Student: The target is a DUF4258 domain-containing protein: MDVILTDHARFEIQRRGIEEADIVAVINRPQQRIPSLKGRTILQSKYFDKTEGKEMLLRIIGKESPKQFIVITAYKTSKVEKYWVKEAKK

The starting nanobody, numbered sequentially along its chain, is: QVQLVESGGGLVQAGGSLRLSCAASRSISIVVIMGWYRQAPGKQRELVADIFTLGNTRYADSVKGRFTIARDNAKNTAYLQMNSLKPEDTAVYYCNALVYSRITRKLWGQGTQVTVSS

Tutor: All structures and outcomes here are computed predictions, not measurements.

Student: What does the binder replacement F52→Q in CDR2 do?

Tutor: It is predicted to improve binding. F52 rests against the target's A25 and R29, whereas glutamine keeps only the A25 contact. A polar side chain may suit this spot beside a charged arginine better than a hydrophobic ring. Q52 enters the parent sequence, the best design so far, against which each new one is judged.

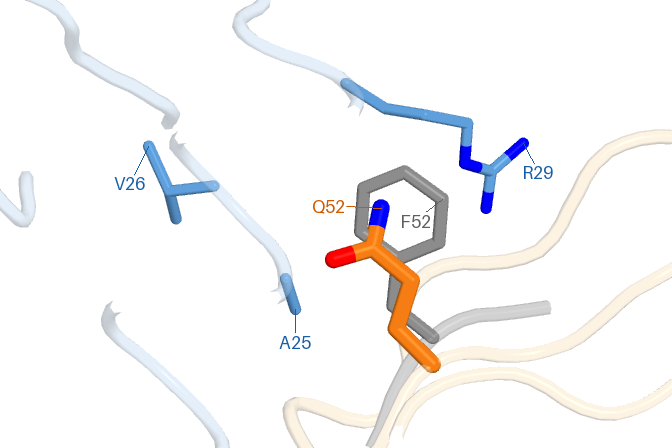
F52→Q is shown with target A25, V26 and R29, with the old side chain gray, the new one orange and target residues blue. Each close-up shows one of several predicted models, with close polar atoms joined by dashes; the discussion ignores those that don't recur across predictions.

Student: What about Y100→F in CDR3?

Tutor: The modelled interaction is essentially unchanged. Y100 hydrogen-bonds to target E20 and packs against E20 and V24. Phenylalanine, lacking the hydroxyl, sits against target V3 and V24 instead, and binder I33 loses touch with target R29. The hydrogen bond appears dispensable when the ring remains. The parent sequence keeps Y100.

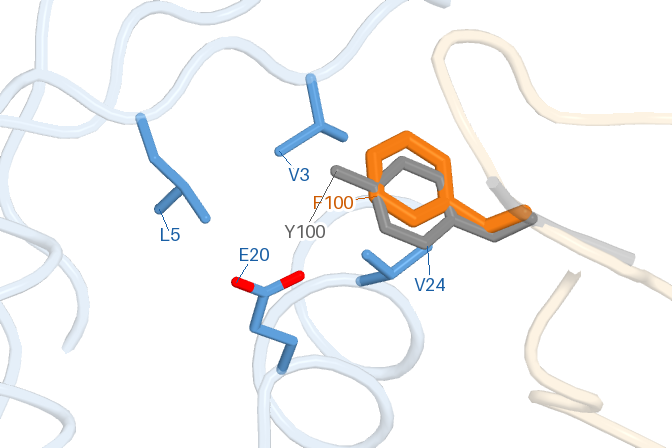
Y100→F is shown with target V3, L5, E20 and V24.

Student: Suppose a design combines L54→P in CDR2 with R102→L in CDR3.

Tutor: The pair is expected to hurt badly. In the parent sequence, L54 lies against target D22 and Y47, and R102 only grazes target V3. With both replaced, no reliable bound arrangement emerges. Proline might distort CDR2, but the two effects cannot be separated. Neither replacement is kept.

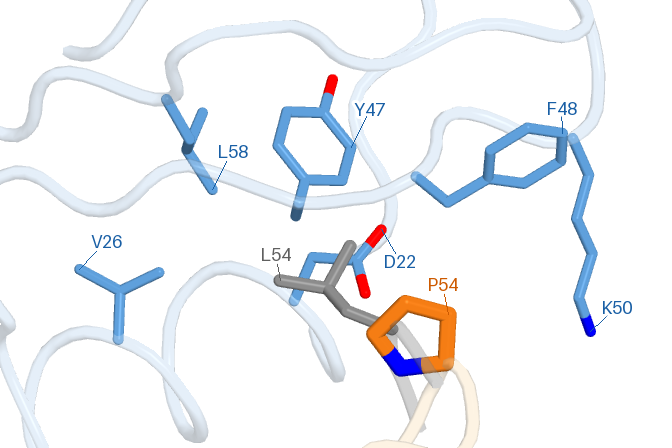
L54→P is shown with target D22, V26, Y47, F48, K50 and L58.

Student: How does I30→L in CDR1 fare?

Tutor: The modelled interaction gets much stronger. Isoleucine touches target A21, while leucine, which branches farther from the backbone, also reaches E20. Meanwhile, binder Y100 gives up its hydrogen bond to E20, and binder I33 its contact with R29. Leucine may fit better here, though these shifts hardly explain so large a gain. L30 is carried forward.

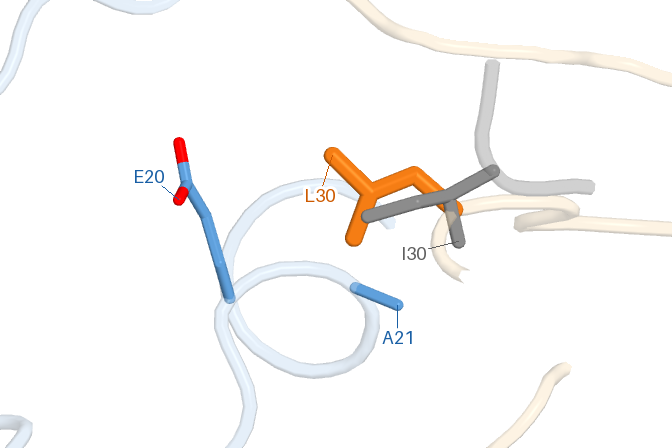
I30→L is shown with target E20 and A21.

Student: And Q52→L, back in CDR2?

Tutor: The predicted effect is negative. Leucine keeps the contact with target A25 and adds one with R29, as phenylalanine did. Both hydrophobic residues fare worse than glutamine, which suggests that nonpolar bulk against this arginine is unhelpful at position 52. Q52 stays.

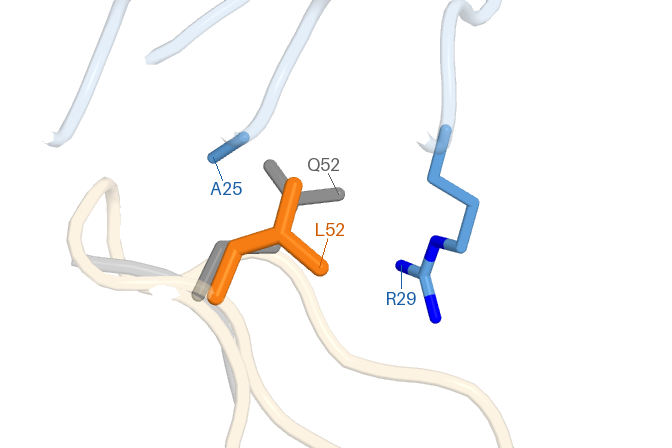
Q52→L is shown with target A25 and R29.

Student: What happens with L54→Q in CDR2 together with I103→V in CDR3?

Tutor: Predicted binding stays about level. Glutamine packs against target D22 and Y47 as leucine does, and its backbone hydrogen-bonds to D22, while binder T53 trades its hydrogen bond to D22 for simple packing. Valine preserves the contact of I103 with target D2. Both new side chains seem able to cover the same surfaces, but the parent sequence remains as it is.

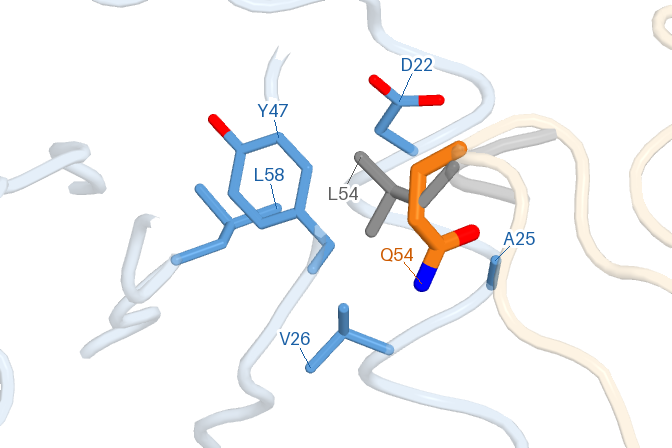
L54→Q is shown with target D22, A25, V26, Y47 and L58.

Student: What does R58→W in CDR2 do?

Tutor: It is predicted to impair binding. R58 lies against target R29, placing positive charges close together. Tryptophan keeps the packing without the charge, but other contacts shift. Binder V32 gains target A21 and binder I33 gains target N28, while L30 loses E20. Y100 also loses the packing and backbone hydrogen bond that it makes with target V3 in the current parent sequence. The bulky ring may nudge the whole binder out of position, and R58 is retained.

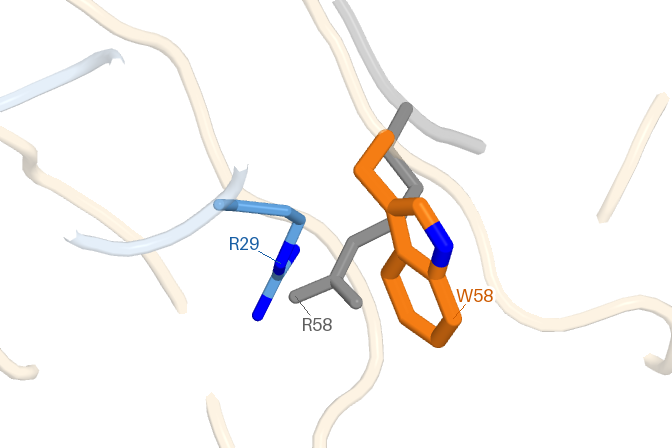
R58→W is shown with target R29.

Student: How about D50→N in CDR2 with Y100→I in CDR3?

Tutor: The predicted effect is strongly negative. In the parent sequence, D50 forms a salt bridge with target R29, and Y100 spans target V3, E20 and V24. This design removes both the charge and the aromatic ring, and it has no dependable docked structure. Either loss, or both, could be responsible, and the design is set aside.

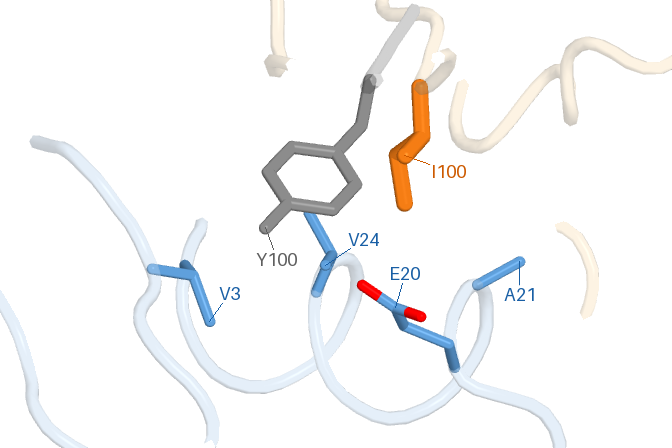
Y100→I is shown with target V3, E20, A21 and V24.

Student: What comes of V32→P and I33→V, both in CDR1?

Tutor: Together they are expected to help. V32 packs against the target's helical V24 and A25, and proline extends this to A21. Position 33 stays marginal: isoleucine brushes target N28, and valine brushes A25 and N28. Proline's compact ring may suit this small-residue surface and steady the loop, but neither replacement can be credited alone. Both join the parent sequence.

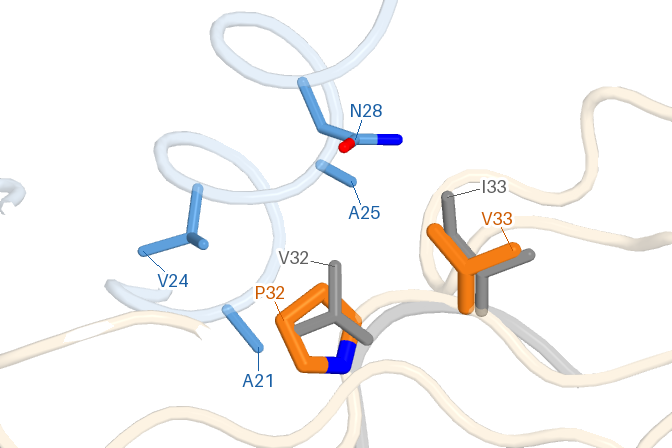
V32→P and I33→V are shown with target A21, V24, A25 and N28.

Student: What about R58→Q in CDR2?

Tutor: The predicted effect is neutral. Glutamine still leans on target R29, now without the like charge. Since neither glutamine nor tryptophan brings a gain, the repulsion probably costs little, and a slender, flexible side chain may matter more. R58 remains.

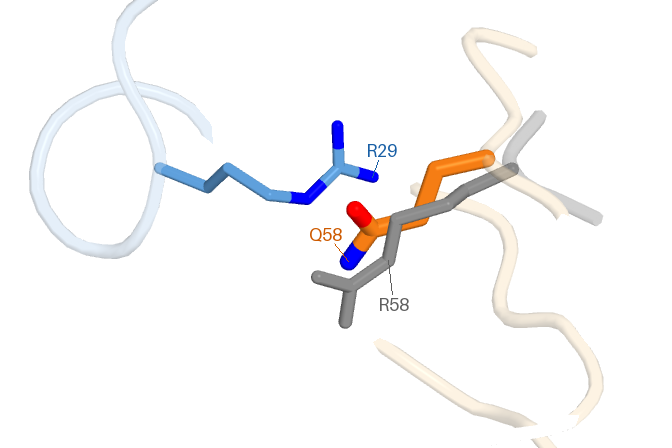
R58→Q is shown with target R29.

Student: What if CDR1 takes L30→I, restoring the starting residue?

Tutor: The modelled interaction holds steady. Isoleucine now reaches both target E20 and A21, just as leucine does. Leucine's earlier advantage therefore seems to depend on its surroundings, which now include P32 and V33. The parent sequence keeps L30.

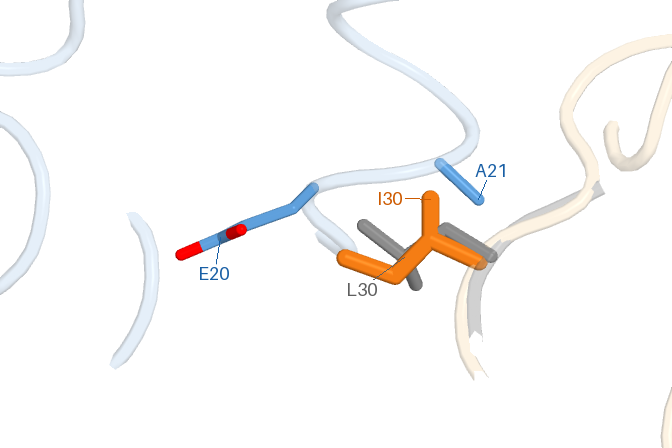
L30→I is shown with target E20 and A21.

Student: And L54→G in CDR2?

Tutor: The modelled interaction gets much weaker. Glycine makes a backbone hydrogen bond to target D22 but has no side chain to pack against D22 and Y47. Binder T53 swaps its hydrogen bond to D22 for packing, and Y100 stops packing against target V3. The design with Q54 shows the same T53 shift without a penalty, so the missing side chain, perhaps with added loop flexibility, is the likelier cause. L54 stays.

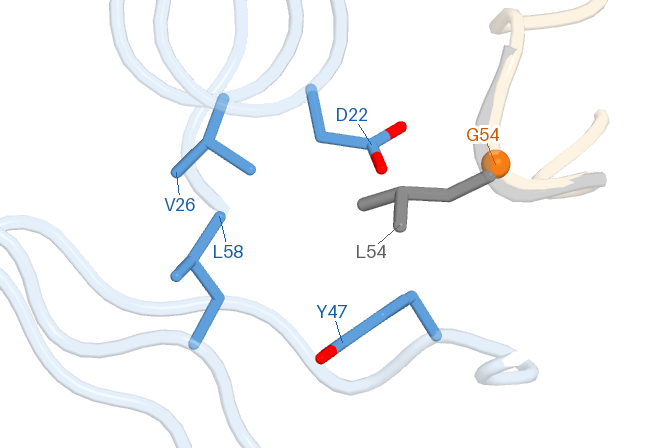
L54→G is shown with target D22, V26, Y47 and L58.

Student: How does L30→M in CDR1 compare?

Tutor: It is expected to make little difference. Methionine covers target E20 and A21 as leucine does. In this setting, the position seems to accept several medium-sized hydrophobic side chains, and L30 is left in place.

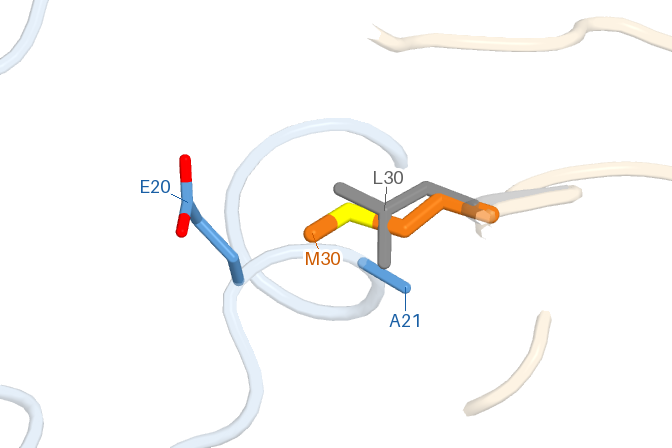
L30→M is shown with target E20 and A21.

Student: What does D50→S in CDR2 do?

Tutor: Predicted binding is roughly the same. The salt bridge to target R29 disappears, and serine makes no lasting contact with the target. The bridge may contribute little overall, perhaps because pairing charges also means stripping water from them. D50 stays in the parent sequence.

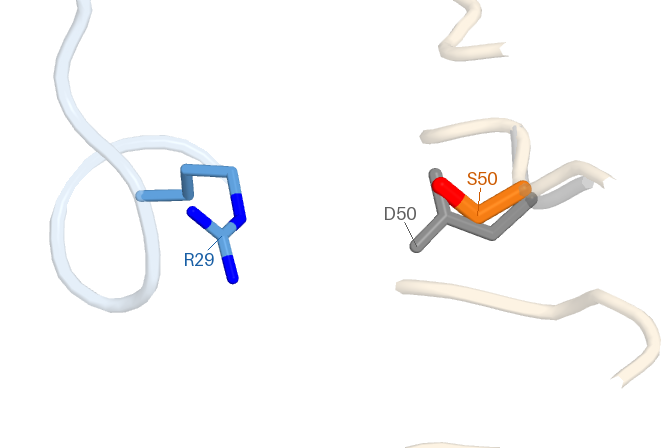
D50→S is shown with target R29.

Student: And D50→I at the same position?

Tutor: That is predicted to impair binding severely. Isoleucine replaces the salt bridge with packing against target R29, and binder R58 loses its own packing there. Serine shows that the bridge can be spared, so the likely problem is a branched hydrophobic group crowding a charged residue. D50 is kept.

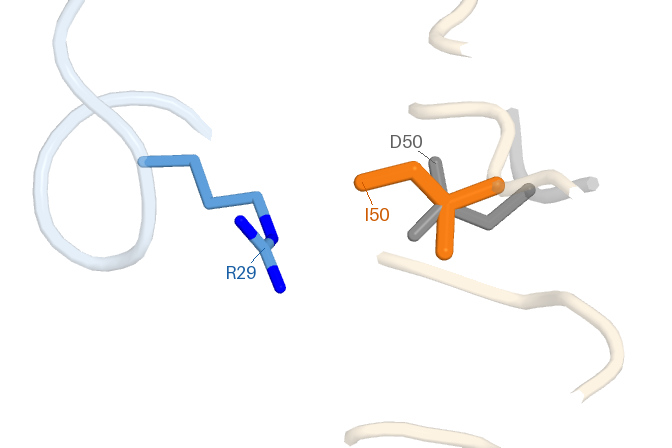
D50→I is shown with target R29.

Student: What about T53→S in CDR2?

Tutor: The predicted effect is positive. Serine keeps threonine's hydrogen bond to target D22, adds hydrogen bonds to the backbone of A21 and D22, and packs against A21. Next door, binder L54 gains a backbone hydrogen bond to D22 and a contact with target V26. Removing threonine's methyl group plausibly lets the loop settle closer to the helix. S53 becomes part of the parent sequence.

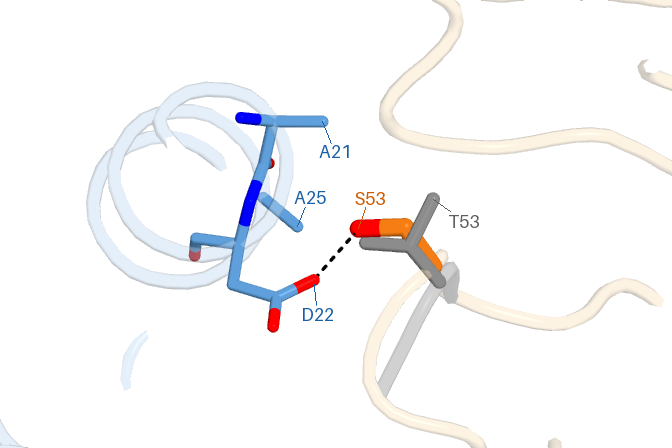
T53→S is shown with target A21, D22 and A25.

Student: What happens with S53→R?

Tutor: It is expected to hurt a great deal. Arginine forms a salt bridge with target D22 and reaches E19, but serine's hydrogen bonds to the target backbone and its A21 packing vanish. Binder L54 loses its D22 hydrogen bond and V26 contact, and L30 loses E20, although V33 gains packing against A25. The long side chain probably prevents the close approach that serine allows. S53 is retained.

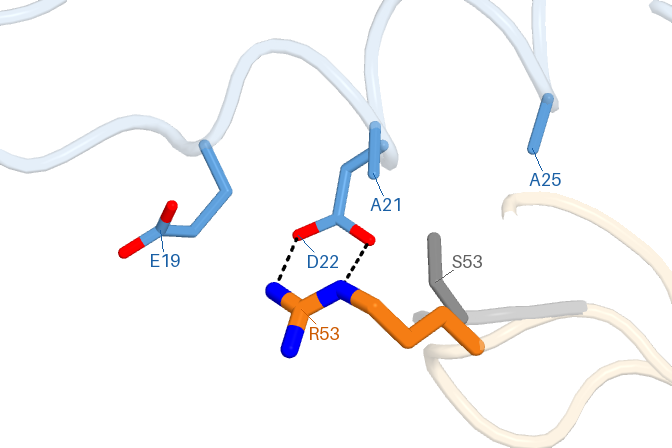
S53→R is shown with target E19, A21, D22 and A25.

Student: Which design is best overall?

Tutor: The one carrying I30→L, V32→P, I33→V, F52→Q and T53→S. Its modelled interface is confident, and it is predicted to bind far better than the starting nanobody.

Its sequence is: QVQLVESGGGLVQAGGSLRLSCAASRSISLVPVMGWYRQAPGKQRELVADIQSLGNTRYADSVKGRFTIARDNAKNTAYLQMNSLKPEDTAVYYCNALVYSRITRKLWGQGTQVTVSS

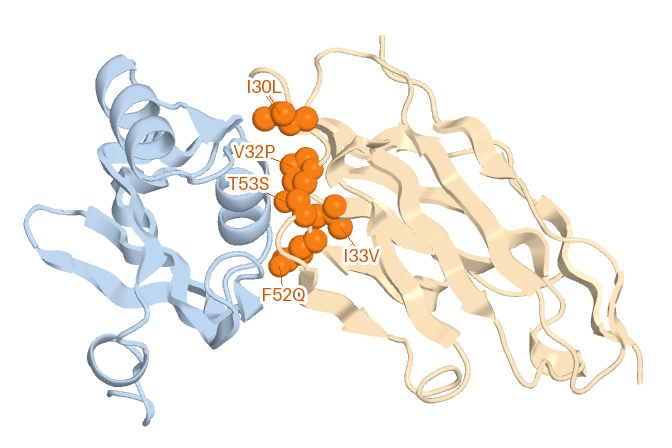
The whole final complex is shown with the target pale blue, the binder pale orange and the side chains that differ from the start as orange spheres.

Student: What does this target want from a binder?

Tutor: The predictions favor a close fit along the target's helix from E20 to N28. In CDR1, that means a medium-sized hydrophobic residue at 30 against E20 and A21, and P32, favored together with V33, over A21, V24 and A25. In CDR2, they favor polar glutamine at 52, a small hydroxyl-bearing residue at 53 to hydrogen-bond with A21 and D22, and a side chain at 54 long enough to cover D22 and Y47. In CDR3, either tyrosine or phenylalanine at 100 serves against target V3 and V24.

The binder's N56 and T104 also hydrogen-bond to the backbone of target K46 and M1, and its L98 and I103 rest on N28 and D2, though their individual importance is untested.

The predictions argue against large hydrophobic residues at binder positions 50, 52 and 58 around target R29, and against arginine at 53 or glycine at 54. Shape appears to count for more than charge pairing, since the salt bridge to R29 can be spared and a new one to D22 does not make up for a poorer fit.